# Substitutions in a minibinder against a Treponema dehydratase

The target was hydroxymyristoyl-ACP dehydratase from Treponema sp.

Target sequence: MCANLHSIQNERIVSQSSDAQSKTKSVCLEVFISPESDFFDGHFPAFKLFPAVAQIYLVDRFAKKYLGLEGFAKEIKRVKFPSPVMPGATVLLSLEQDLLSGTLSFSLCDSVQKDKVYSSGTAVL

Starting binder sequence: PKLTDEFFKEVSELAERVQNGDEEAYQKLYNIFKETESDSDILLILLQIFKKTNGRVMERFMEFPYKPDPAYREYLKKYQ

This is the structural model for those sequences.
Amino acid sequence: MCANLHSIQNERIVSQSSDAQSKTKSVCLEVFISPESDFFDGHFPAFKLFPAVAQIYLVDRFAKKYLGLEGFAKEIKRVKFPSPVMPGATVLLSLEQDLLSGTLSFSLCDSVQKDKVYSSGTAVL
Amino acid sequence: PKLTDEFFKEVSELAERVQNGDEEAYQKLYNIFKETESDSDILLILLQIFKKTNGRVMERFMEFPYKPDPAYREYLKKYQ
């Protein structure tokens, strides 16, 4: 049993930027969704799926870690989950904070097949 | 429900009580989900419970934990 049940710490920064004039911050992370992740524990044994809530958990955690957010969403708008995330996928997790509007745009797509979108949406901060 | 900081504090406290076997807390959370129509709100409440309990009590809410997830819904259709 894993002592740290929701720790994914294998992410790699693909890009990161901050633009003071447009008041935006962004980061793109490559994340390996290990088949041994405890996000799969206690769920259907014959069909393992990295659930929607786990994807949003990564968005929340990485926004705090890489963009310095202290809170998270009061509302998530236009959230979509077009494709399931299977164990062993490597995803590109993109975050863009708009400091003027107080929003965080996010998307998760496959690192190889980049038109395969796992999730997207906008968190109202 | 209104998703205020106070509301999420209450959700977290209820989730911890459920993890410790409190059936009254479970019923309170279940009623919150039954009264919640927004997929966004359901997702945020699930996220709070997930974070507080490290995912451990999610099986107690089988009809809600993945409700916004279309892949989970398609999975259920195949195995029901």

All structures, and all judgments of whether a change strengthened, weakened or preserved binding, were computed rather than measured.

## 1. E59→K and P68→Y

In helix 4 of the starting binder, E59 had no stable target contact and P68 grazed target F81. The changes were predicted to make the binder superior, and this mutant became the reference. K59 only brushed target G42 and Y68 made no lasting contact. However, the binder shifted, bringing its L46 against target V53 and its M62 and D69 to target H43. Any benefit may therefore have been indirect.

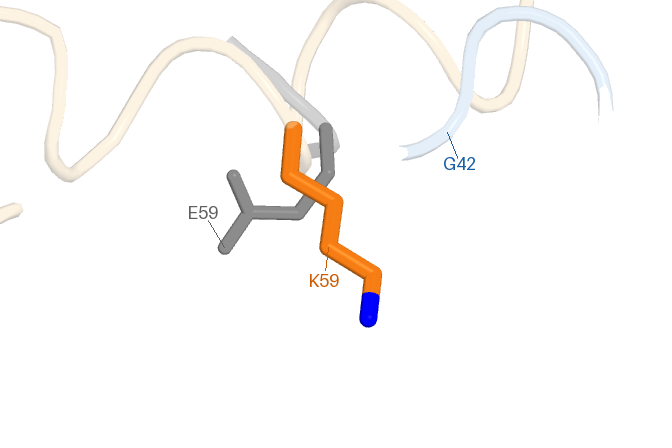
E59→K near target G42, with the old binder superimposed on the new pose (old side chain gray, new orange, target blue). The close-ups each come from a single predicted structure, whose polar contacts are dashed; the text follows the consensus of the predictions, so the two can differ.

## 2. F50→L and M62→E

Binder F50 (helix 3) lay against target F39 and Y57, and M62 (helix 4) against target H43. Predicted binding improved, and both changes entered the reference. L50 kept the same aromatic partners, suggesting that a smaller hydrophobic side chain sufficed, while E62 lightly touched target D41, G42 and H43. Neither change could be credited alone.

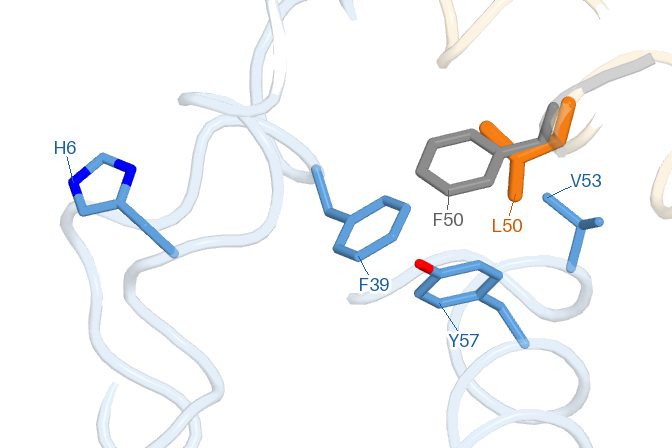
F50→L with target H6, F39, V53 and Y57.

## 3. L47→W, N54→Y and E74→Y

Binder L47 (helix 3) contacted target Y57, D60 and F72. Its loop residue N54 skimmed target C2, N4 and L5, and its E74 (helix 5) skimmed target F81. If these changes were made, binding would be expected to be severely compromised. No reliable complex emerged. Tryptophan may have been too bulky for the leucine's site, although either tyrosine could have contributed.

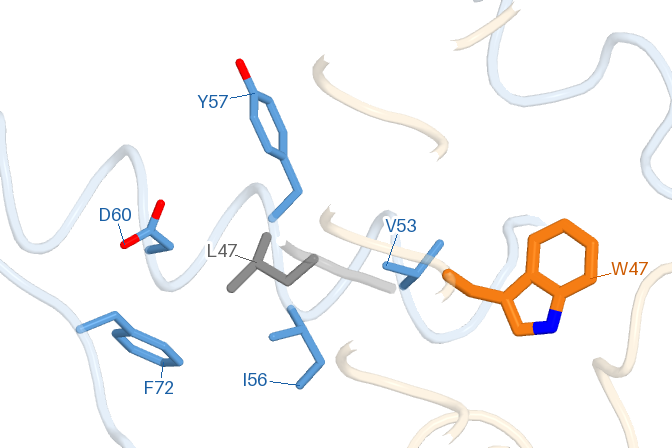
L47→W superimposed on the earlier pose, with target V53, I56, Y57, D60 and F72.

## 4. L50→N and Y75→W

Binder L50 rested on target F39 and Y57, and Y75 (helix 5) on target F47, L49, P84 and M86. The mutant was predicted to bind far less well than the reference. N50 barely reached target V53, W75 moved toward target F40, K48 and P87, and the displaced binder lost some L44 and L47 contacts. A polar amide was probably a poor partner for the aromatic patch, though the larger ring may also have forced the shift.

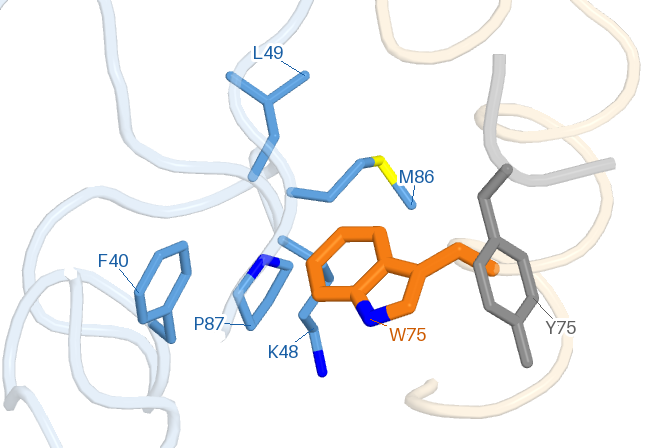
Y75→W with target F40, K48, L49, M86 and P87, the old binder superimposed on the new pose.

## 5. L76→M and Y79→K

In binder helix 5, L76 contacted target F47 and Y79 grazed target P84. Predicted binding held steady, and the reference was retained. M76 preserved the hydrophobic contact with F47, which K79 also brushed. A salt bridge from binder D5 to target K74 disappeared without evident cost.

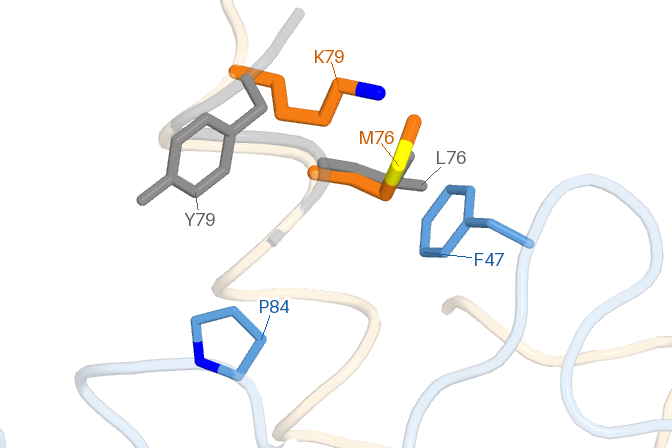
L76→M and Y79→K with target F47 and P84.

## 6. L44→V, L46→W and E74→M

In binder helix 3, L44 covered target F72 through I76 and L46 met target V53, while binder E74 grazed target F81. These changes would probably compromise binding, according to the model. The shorter V44 no longer reached target F72 or A73, and W46 and M74 found no new partners. Lost hydrophobic coverage, including that of target F39 by binder L50, may have outweighed gains elsewhere.

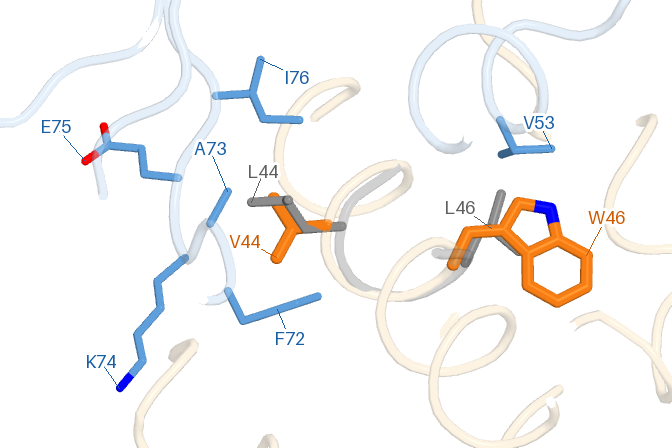
L44→V and L46→W with target V53 and F72 through I76.

## 7. D69→Y and K78→E

Binder loop residue D69 contacted target F44, P51 and A52 and hydrogen-bonded to the A52 backbone. Binder K78 (helix 5) hydrogen-bonded to the backbone of target P82. The pair made the binder far inferior to the reference in predicted binding. Y69 lay against target A52 and F81, E78 lost steady contact, and the pose shifted, breaking the bond from binder S40 to the target I76 backbone. Glutamate cannot donate a hydrogen bond as lysine does, which may explain part of the decline.

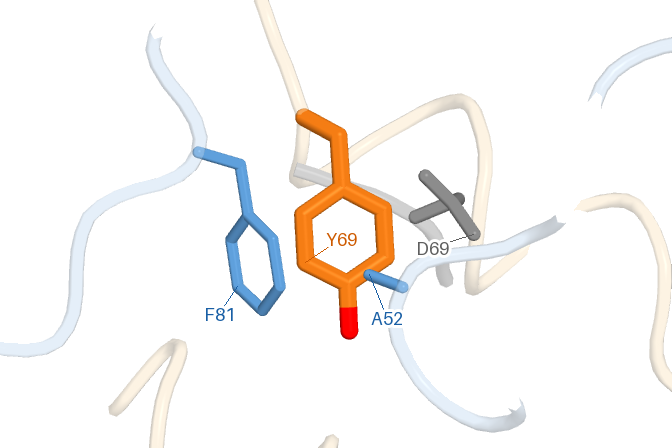
D69→Y with target A52 and F81, the old binder superimposed on the new pose.

## 8. Y72→M, Y75→S and K78→P

In binder helix 5, Y72 contacted target F44 and F47, Y75 covered target F47, L49, P84 and M86, and K78 bonded to the target P82 backbone. Computed binding deteriorated. M72 settled among target H43, F44, L49 and P51, but S75 only skimmed L49 and P84, and P78 had no stable partner. Losing the ring at 75 and the donor at 78 probably both mattered, and proline may have strained the helix.

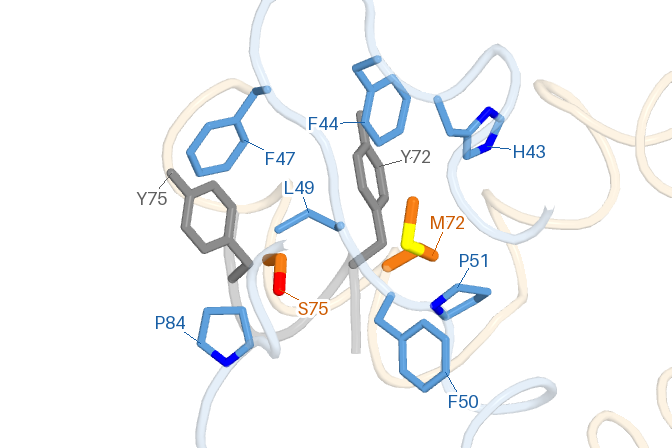
Y72→M and Y75→S with target H43, F44, F47, L49, P51 and P84.

## 9. P65→L, D69→Y and R73→S

Binder P65 (helix 4) touched target F44, D69 bonded to the target A52 backbone, and R73 (helix 5) had no steady contact. With these changes, binding was expected to improve, and the mutant became the reference. In a shifted pose, Y69 lay on target V79 and F81, L65 brushed target A52 and V53, and S73 remained free. Binder L43 gained target I76, and binder L47 gained target V53 and I56, suggesting better hydrophobic seating of helix 3. D69→Y had also appeared in mutant 7, so its value apparently depended on the accompanying changes.

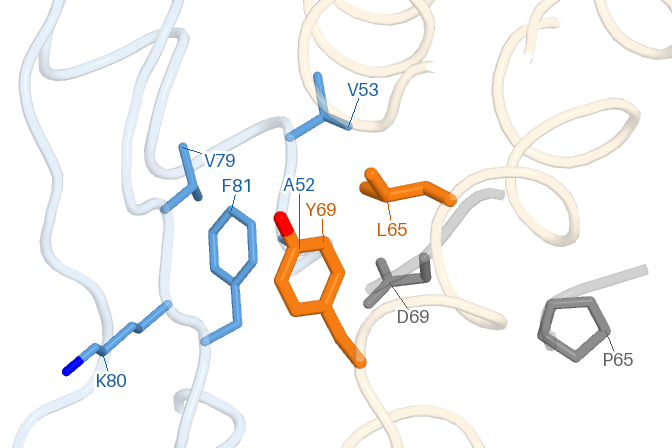
D69→Y and P65→L with target A52, V53, V79, K80 and F81, the old binder superimposed on the new pose.

## 10. L50→F and Y69→D

Both changes restored starting residues. Binder L50 had contacted target F39, V53 and A54, and Y69 target V79 and F81. The reversions were predicted to leave the binder inferior to the reference. F50 added target Y57, and D69 regained its bond to the A52 backbone, but the pose moved and binder L43 and L46 both left target V53. The recovered hydrogen bond apparently did not offset the lost hydrophobic contacts.

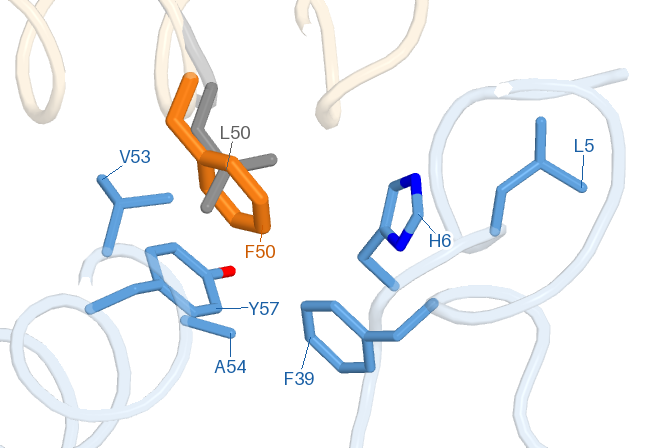
L50→F with target L5, H6, F39, V53, A54 and Y57.

## 11. L47→I, M58→L and Y72→F

Binder L47 contacted target V53, I56, Y57 and F72, and M58 (helix 4) met target P51. Binder Y72 lay among target L49, A52, F81 and P84 and hydrogen-bonded to target Q55. Predicted binding fell sharply. I47 retained only I56, while binder F72 touched just target F44 and L49 and lacked the hydroxyl needed for Q55. L58 added target H43 and V53, and backbone hydrogen bonds formed nearby, but binder E62 lost H43. Leucine's shape and tyrosine's hydroxyl may both have mattered.

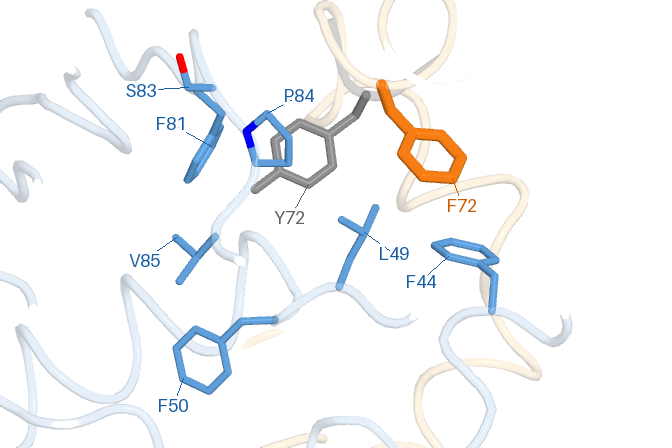
Y72→F with target F44, L49, F50, F81 and P84.

## 12. L43→E, L44→V and K51→Q

In binder helix 3, L43 sat among target V53, I56, I76, V79 and F81, and L44 touched target I76. Binder K51 lay along target Y57 and formed a salt bridge with target D60, close to the like-charged target K64. The changes were expected to compromise binding severely. The model could not place the mutant with confidence. Burying a carboxylate in a hydrophobic pocket was a likely cause, perhaps compounded by loss of the salt bridge.

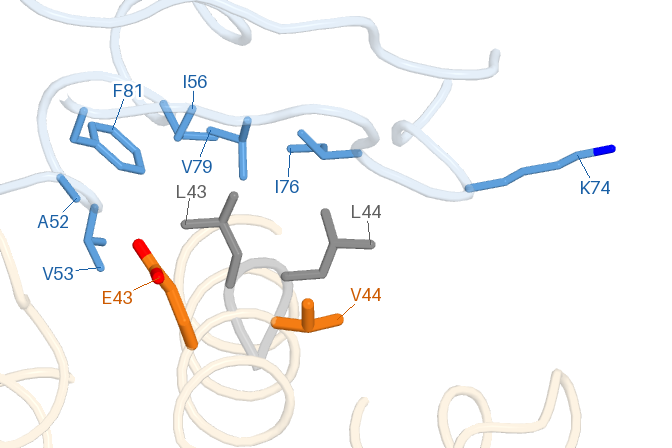
L43→E and L44→V with target V53, I56, I76, V79 and F81.

## 13. L43→Q and Y69→F

Binder L43 filled the same hydrophobic pocket, whose V79 and F81 also contacted binder Y69. The mutant was predicted to be a far poorer binder than the reference. Again, no dependable pose was found. Since phenylalanine kept the ring at 69, glutamine was the likelier cause, suggesting that even uncharged polar groups suited this pocket poorly.

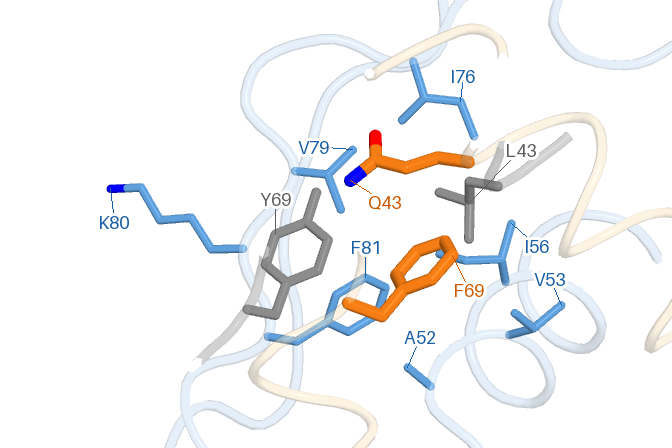
L43→Q and Y69→F superimposed on the earlier pose, with target V53, I56, I76, V79 and F81.

## 14. L47→W, T53→E and Y66→R

Binder L47 contacted target V53, I56, Y57 and F72, while T53 (helix 3) had no stable partner. Binder Y66 (helix 4) rested on target A52 and hydrogen-bonded to its backbone. Computed binding deteriorated greatly. The complex could not be modelled reliably, as with mutant 3, which shared L47→W. This again suggested crowding by tryptophan, although removing Y66 may have added to the loss.

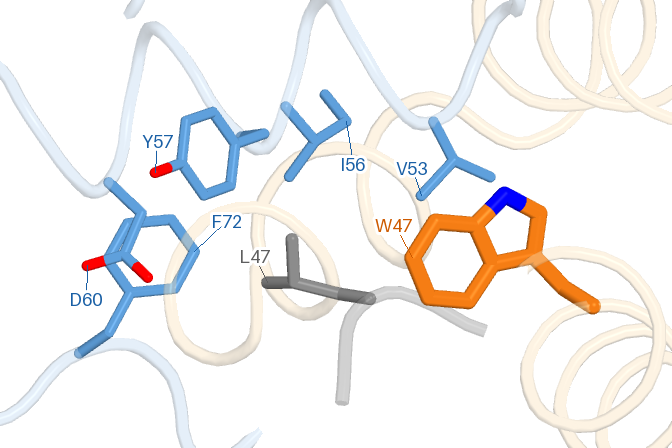
L47→W superimposed on the earlier pose, with target V53, I56, Y57, D60 and F72.

## 15. K51→R and K59→R

Binder K51 contacted target Y57 and paired with target D60, and K59 lay against target G42, H43 and F44. The changes would probably leave binding essentially untouched, the model indicated, and the reference was kept. R51 preserved the Y57 contact and salt bridge, and R59 retained H43 and F44. Either long, positively charged side chain appeared adequate.

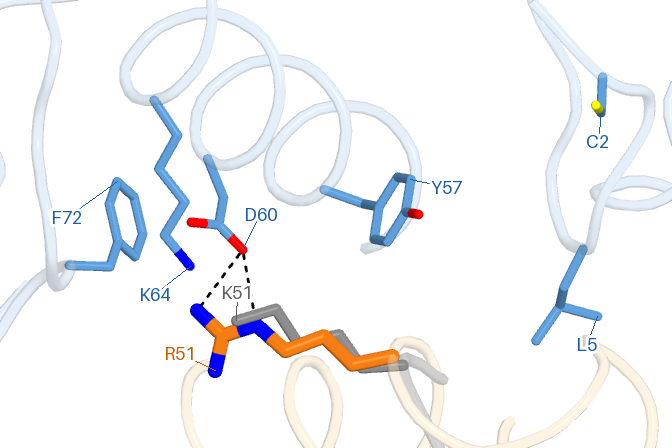
K51→R with target Y57, D60, K64 and F72.

## 16. S40→K and L44→F

In binder helix 3, S40 hydrogen-bonded to the backbone of target I76, a residue that binder L44 also touched. The pair was predicted to make the binder far inferior to the reference. K40 only grazed target E75 and I76, losing the hydrogen bond. F44 spread onto target F72, A73 and E75, but binder L43 lost target I76 and V79. The larger side chains may have pushed the helix away from the target strand.

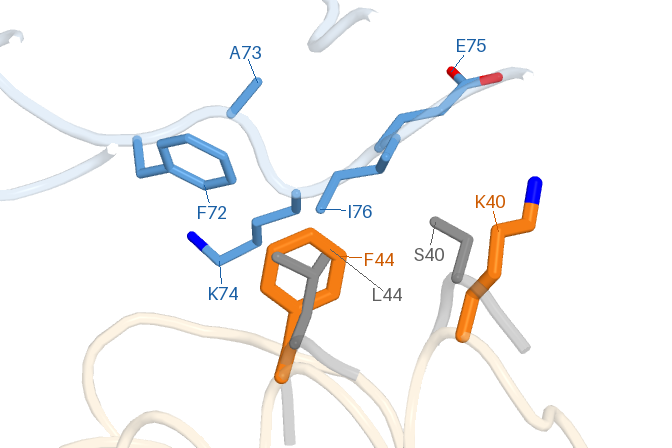
L44→F and S40→K with target F72 through I76.

## What the predictions favored

Mutant 9 was the best design, with a confidently modelled interface and far better predicted binding than the start. It carried F50→L, E59→K, M62→E, P65→L, P68→Y, D69→Y and R73→S.

Final binder sequence: PKLTDEFFKEVSELAERVQNGDEEAYQKLYNIFKETESDSDILLILLQILKKTNGRVMKRFEEFLYKYYPAYSEYLKKYQ

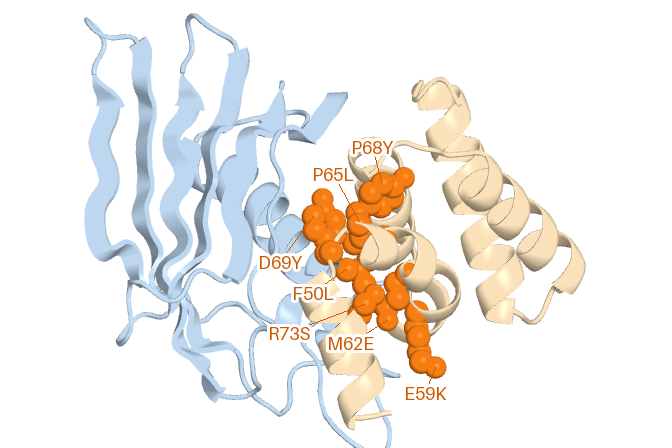
The final complex, with the target pale blue, the binder pale orange and side chains differing from the start as orange spheres.

Because no change was tested alone, positional preferences remained inferences. The predictions favored leucines along binder helix 3: L43 in the target pocket of V53, I56, I76, V79 and F81, L47 against target V53, I56, Y57 and F72, and L50 against target F39, V53 and A54, supported by L44 and L46. Flanking these, they favored a small hydrogen-bonding serine at 40 for the target I76 backbone and lysine or arginine at 51 for target D60.

Further along the binder, K59 and E62 engaged target H43, and tyrosines suited the remaining surface. Y66 bonded to the target A52 backbone, Y69 covered target V79 and F81, Y72 bonded to target Q55, and Y75 joined a hydrophobic residue at 76 on target F47 and L49.

The predictions disfavored mutants with polar residues at binder positions 43 or 50, tryptophan or isoleucine at 47, valine or phenylalanine at 44, lysine at 40, or replacements for Y66, Y72, Y75 or K78.